# Minibinder swaps against an HTH lysR-type domain-containing protein

Target, an HTH lysR-type domain-containing protein (possibly a single domain of it): MSPRLRAVAHLRLRLSDDLSIGPGKARLLEAIAETGSIAAAGRRLKMSYKRAWSLVEEMNRAFAEPLVTSARGGSSGGGASLTATGRQVAAGYRRVEERAEAAVAEEISALRSLLAPTGTPQEGSRNEK

Starting binder: DKSEELIEEAKKAIEAARELKEKYGGVLMFEFDKEKKSFALGLIIRVNGKAYGLMKIFDYENDEVEEALEKLVQ

In silico complex, binder last:
Amino acid sequence: MSPRLRAVAHLRLRLSDDLSIGPGKARLLEAIAETGSIAAAGRRLKMSYKRAWSLVEEMNRAFAEPLVTSARGGSSGGGASLTATGRQVAAGYRRVEERAEAAVAEEISALRSLLAPTGTPQEGSRNEK
Amino acid sequence: DKSEELIEEAKKAIEAARELKEKYGGVLMFEFDKEKKSFALGLIIRVNGKAYGLMKIFDYENDEVEEALEKLVQ
């Protein structure tokens, strides 16, 4: 069975007047956990180093406990990892995403049944414009 | 000369950040992006429950400066 298309693709959680968590911040937390580096996480996401750090600072300021901290044992003074709170936020975002997808499955199915059939692009139809 | 000024500026920023972290607690982070030749310093402190942040990024030109910066954060 092929992976199915997710219908909820751009979920943004407004957690306070000053903080929203969308897919960009969630992906950044996950990438930091996987790579152990803000620099590497930024490269994976095609995000500038300054932007990645800015998002980390924003999140670390906004939550009662920091989400991202230095990894212990970094040889060049580098490295980053998620705190327990950081892991909770990343996992929580994905749980909300999963539950939202499940909750609207019937509505999405109904909308998809109204779509035109998928077809292979044909040379003539592509060149009309 | 420009390299020496950058190293001295970074040294002062690191020393100030360490002093603030020691005084107020918090999170002090350093990281290098060696492909882009950037060094980043980030500090979050909390004073009476309110968070304050500092972030500085230093773009350097060569490996000699990188090595000097690495020694500063050891």

All structures and binding effects described here were computed, not measured.

## The first strand and the sheet around it

E31G, in the binder's first strand, was predicted to boost binding and became the current lead. Glutamate had hydrogen-bonded to the target's S37, Y49 and I38/A39 backbone, and lain against W53. Glycine kept only a backbone hydrogen bond to Y49, while binder F32 gained one. Removing the side chain may have let the strand settle closer, or avoided burying a charge.

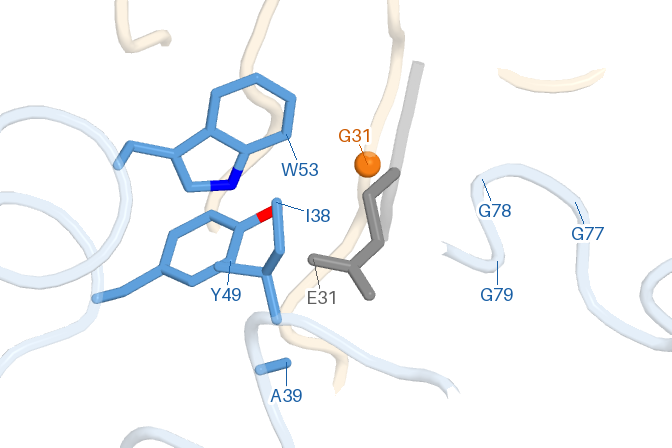
E31G near target I38, A39, Y49 and W53, with the old side chain gray, the new one orange and target residues blue. These views use one predicted model apiece and draw its polar contacts as dashes; the description keeps to bonds found in a majority of the models.

L28H, in the same strand, was predicted to diminish binding and was dropped. Both side chains merely grazed the target's S70, and binder R46 gained a hydrogen bond to the target's A64 backbone, so the contacts did not explain the loss.

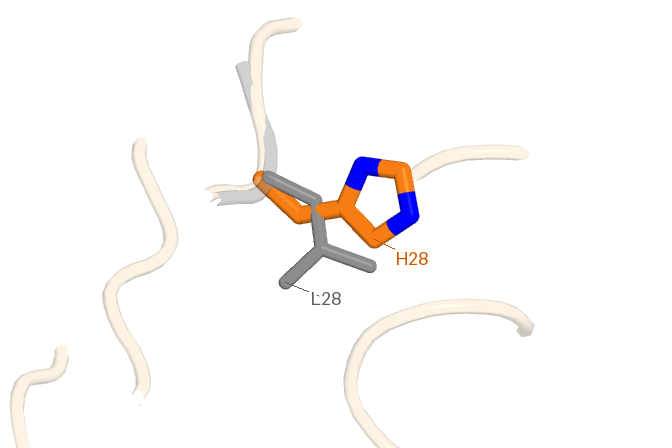
L28H, with no target residue close enough to draw.

K36E + L54K boosted predicted binding, and both swaps entered the current lead. Binder loop position 36 made no lasting contact either way, while the new third-strand lysine just reached the target's E57. Charge attraction may have helped, but neither swap could be credited separately.

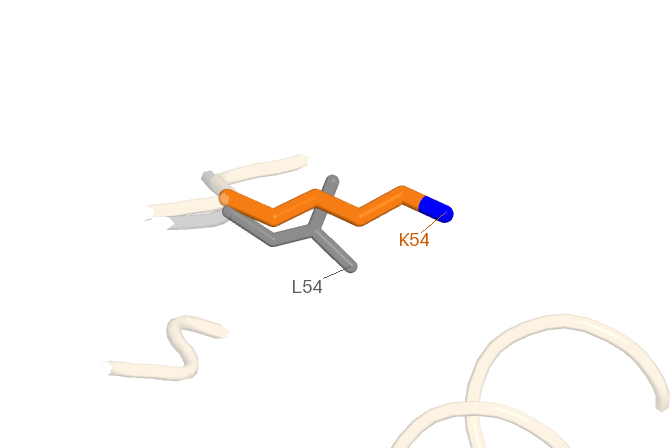
L54K, with no target residue near enough to show.

## The R43 edge and the face over Y49 and W53

D33L + E35W was predicted to diminish binding sharply. These acids, in the binder's first strand and adjoining loop, had each formed a salt bridge with the target's R43. Leucine still touched target A39 and Y49, and tryptophan leaned on R43, but neither could pair with its charge. New hydrogen bonds to the target's S70 and A64 evidently did not compensate.

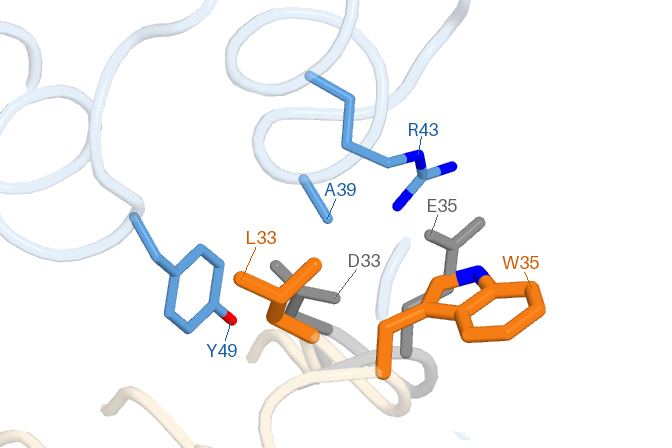
D33L + E35W beside target A39, R43 and Y49.

With S38W + M55N, predicted binding diminished greatly. The binder's second-strand serine had rested on target Y49, and its third-strand methionine on target W53 and S54. The candidate could not be placed reliably, so crowding by tryptophan and loss of a nonpolar contact remained guesses.

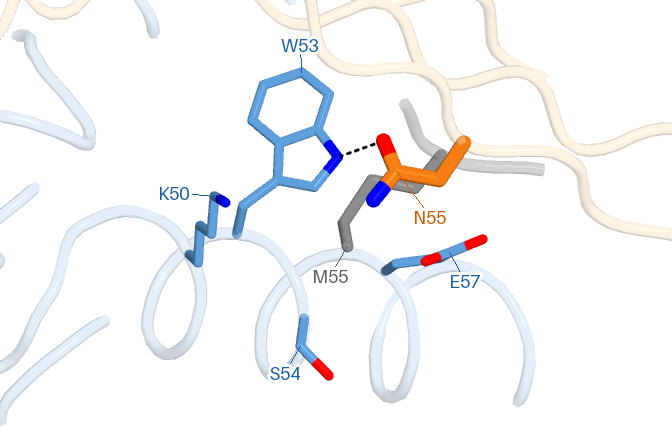
M55N with target K50, W53, S54 and E57.

G31M + M55F also brought a large drop in predicted binding. Methionine reached the target's S37, I38, W53 and G79, and phenylalanine added target K50 to the contacts at 55, yet binder F32 lost its backbone hydrogen bond to Y49. Refilling position 31 may have displaced the strand, although the phenylalanine could share the blame.

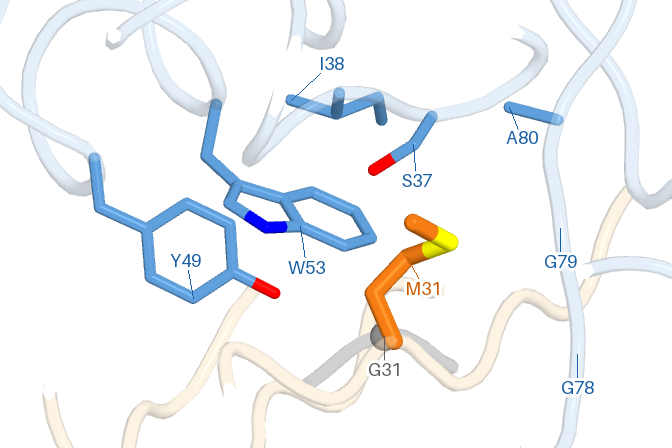
G31M among target S37, I38, Y49, W53 and G79.

A40E + E70M was predicted to diminish binding severely. The second-strand alanine had sat against the target's Y49 and W53, whereas E70, in the binder's second helix, had only brushed target S76. No dependable binding arrangement emerged. A larger, charged residue against aromatic rings was the likelier culprit, though it was not tested alone.

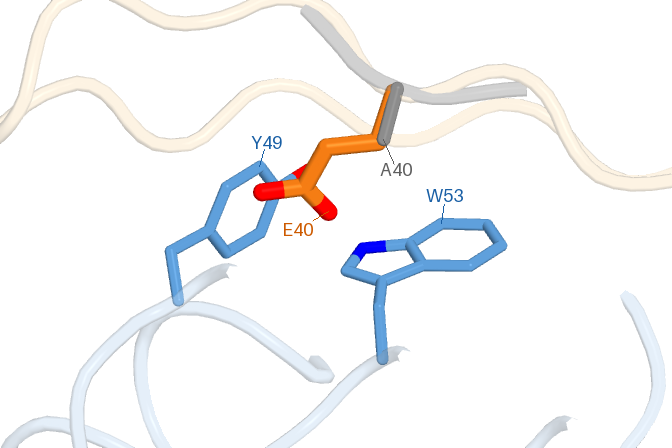
A40E laid onto the earlier design's pose, beside target Y49 and W53.

The single swap M55E diminished predicted binding. It gave up methionine's packing against the target's W53 and S54 and put a negative charge near target E57. Both lost nonpolar contact and repulsion plausibly contributed.

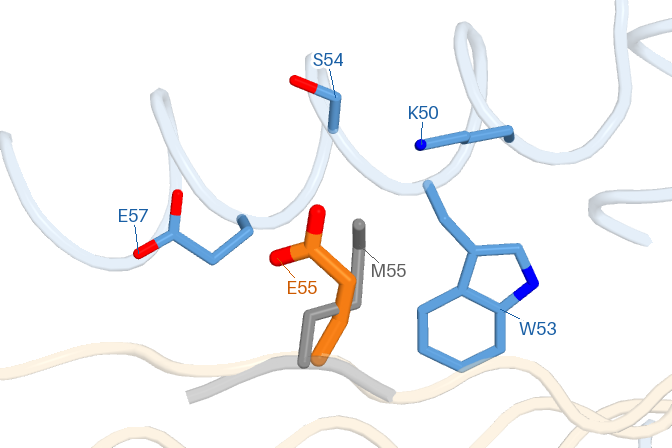
M55E facing target K50, W53, S54 and E57.

## Around N60, R61 and the following loop

For S38F + A51N, the prediction was greatly diminished binding. Binder S38 had touched target Y49, and A51, in the third strand, had lain against target R61. The candidate's placement was too uncertain to read new contacts. Both candidates with an aromatic residue at 38 had now fared badly, suggesting limited room, but each carried another swap.

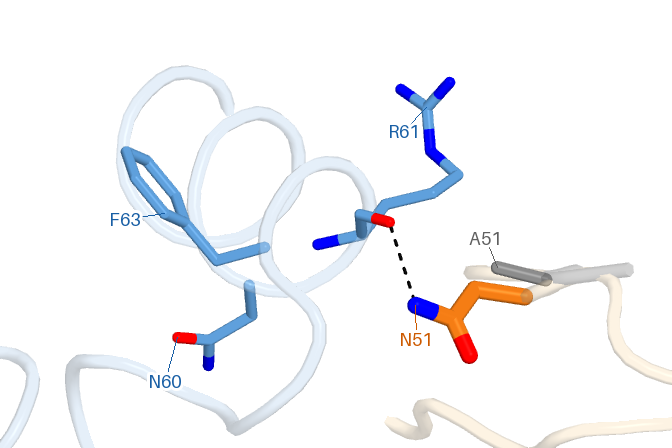
A51N near target N60, R61 and F63.

E35W + R46W was predicted to diminish binding steeply. W35 lost the salt bridge and scarcely reached the target's R43. In the second strand, arginine had hydrogen-bonded to the backbone of target R61 and F63, while tryptophan instead rested on target P66. Losing polar anchors at both ends of the interface probably outweighed that contact.

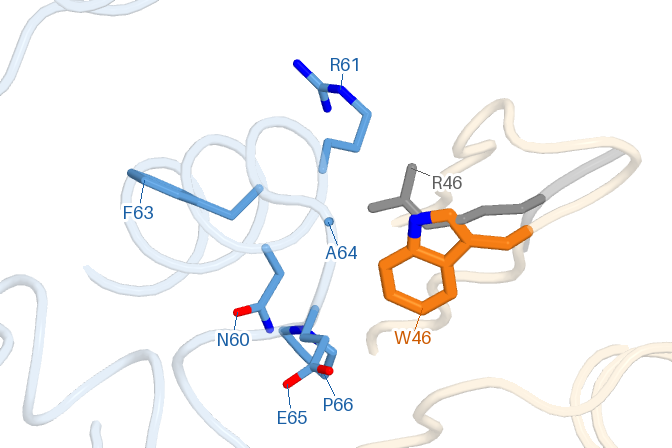
R46W with target R61, F63, A64 and P66.

Predicted binding diminished heavily with G53Y. This third-strand glycine had lain just within reach of the target's E57 and R61. Tyrosine pressed against both, but binder I44 lost contact with E57 and binder A51 with R61, suggesting that the ring wedged the sheet away from the helix.

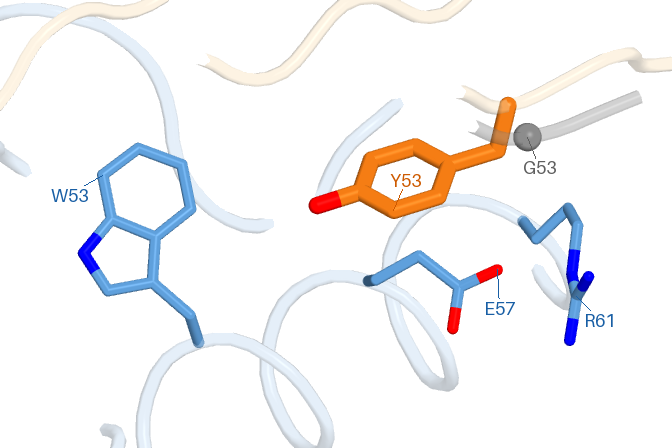
G53Y against target W53, E57 and R61.

## The sheet along the W53 helix

I44V + M55L was predicted to boost binding and was carried forward as the current lead. In the second strand, valine kept isoleucine's contacts with target N60 and R61 but no longer touched E57. Leucine preserved the packing on target W53 and S54, and binder V27 gained contact with N60. The more compact pair may have seated the sheet better, though their separate effects were unknown.

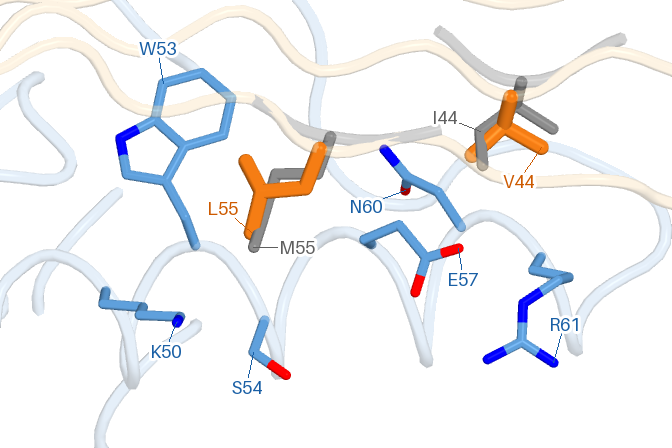
I44V + M55L along target W53, S54, E57, N60 and R61.

M29H, in the first strand, diminished predicted binding by a wide margin. Methionine had nestled against the target's W53, V68 and T69. Histidine kept W53 and V68 but exchanged T69 for S70, and binder V27 lost N60. A rigid, polar ring probably suited this largely nonpolar patch less than a flexible chain did.

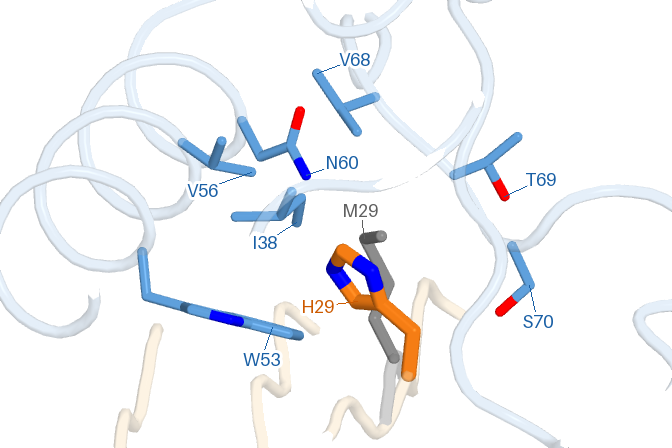
M29H among target W53, V68, T69 and S70.

A40Y was likewise predicted to diminish binding greatly. Tyrosine added target K50 to alanine's contacts with Y49 and W53, and binder V27 reached target T69. However, binder G31 lost its hydrogen bond to Y49, and binder D33 lost both its A39 contact and its R43 salt bridge. The bulk apparently pushed the first strand off its anchors.

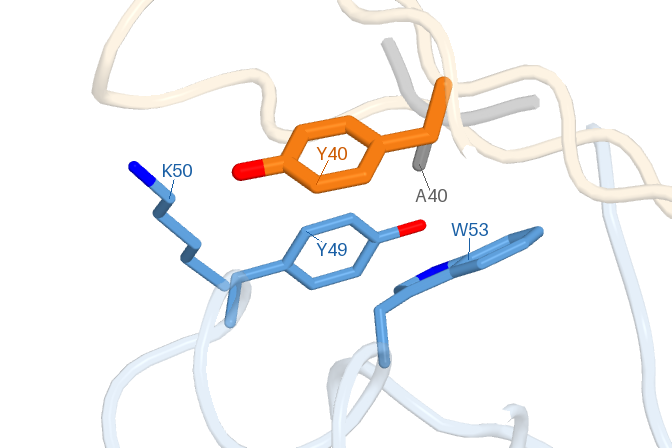
A40Y beside target Y49, K50 and W53.

## The rim of the interface

V73I left predicted binding essentially unchanged and was not kept. In the binder's second helix, valine had skimmed the target's S76 and G77, and isoleucine skimmed only G77, consistent with a peripheral position. Binder V27 lost its N60 contact at no evident cost.

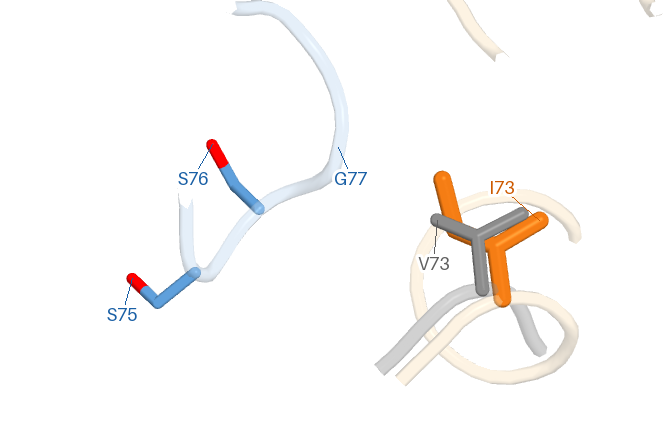
V73I near target S75, S76 and G77.

F30H + L55M made little difference to predicted binding, so the current lead stayed. First-strand histidine engaged target G77 and G78, which phenylalanine had only grazed, and hydrogen-bonded to the G78 backbone. Methionine covered W53 and S54 as leucine had. Binder V27 lost N60, and binder R46 shifted a hydrogen bond from R61 to A64, so gains and losses may have cancelled.

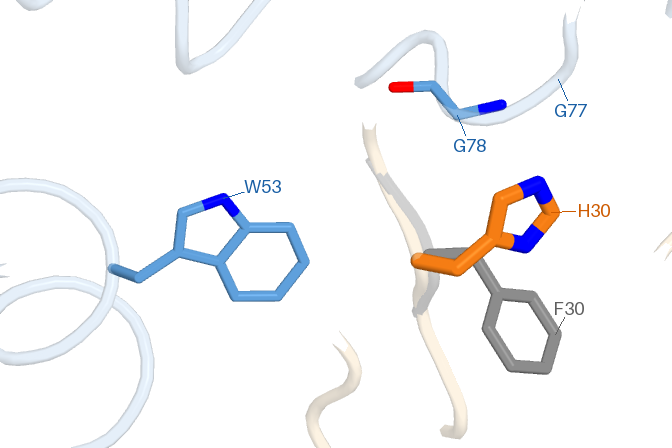
F30H with target W53, G77 and G78.

Predicted binding also held about level with R46K + L55V, which was not adopted. Lysine hydrogen-bonded to the target's A64 backbone in place of arginine's bonds to R61 and F63. Valine kept target W53 while trading S54 for E57. Each swap preserved its side chain's general chemistry, which may explain the tolerance.

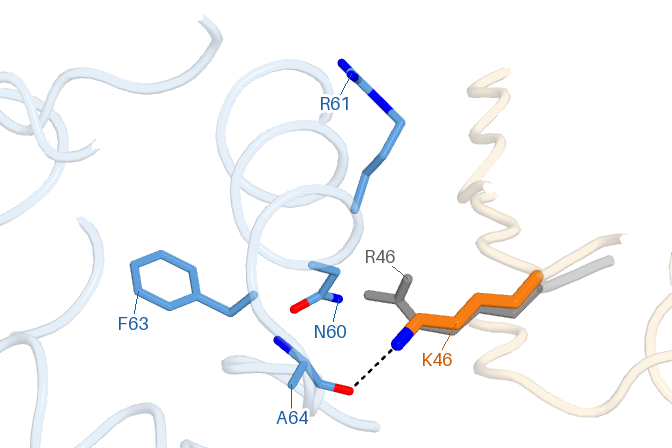
R46K near target N60, R61, F63 and A64.

## What the target wants from a binder

The best design carried E31G + K36E + I44V + L54K + M55L. It was predicted to bind far better than the start, with a confidently modelled interface.

Final binder: DKSEELIEEAKKAIEAARELKEKYGGVLMFGFDKEEKSFALGLVIRVNGKAYGKLKIFDYENDEVEEALEKLVQ

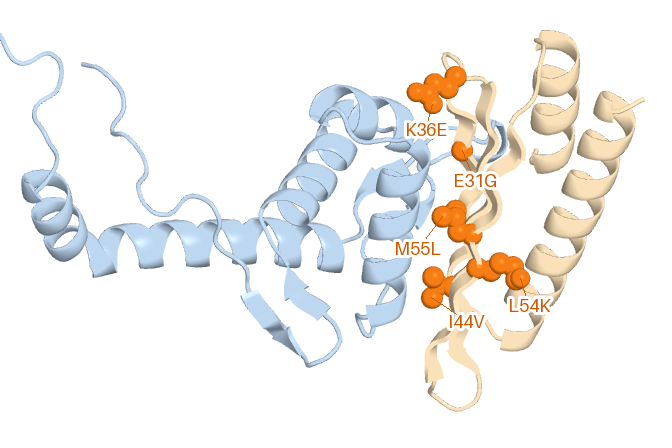
The final complex, with the target pale blue, the binder pale orange and side chains that differ from the start as orange spheres.

The predictions favored a sheet lying close against the target's Y49 and W53. That meant glycine at binder 31, with the backbone of 31 and 32 bonding to Y49, and small residues at 40, 53 and probably 38. Nonpolar side chains suited the surrounding contacts: methionine at 29, valine at 44, and leucine at 55, where methionine or valine also seemed tolerated. Binder V27, A51 and I57 completed the packing, without being tested alone.

At the edges, the predictions favored acids at binder 33 and 35 facing target R43, and arginine or perhaps lysine at 46 to bond to the target's backbone. They disfavored removing those charges, placing an acid at 55 near target E57, putting histidine at 28 or 29, and filling the small positions with aromatic rings, whose added contacts at 40 and 53 came at the expense of existing ones.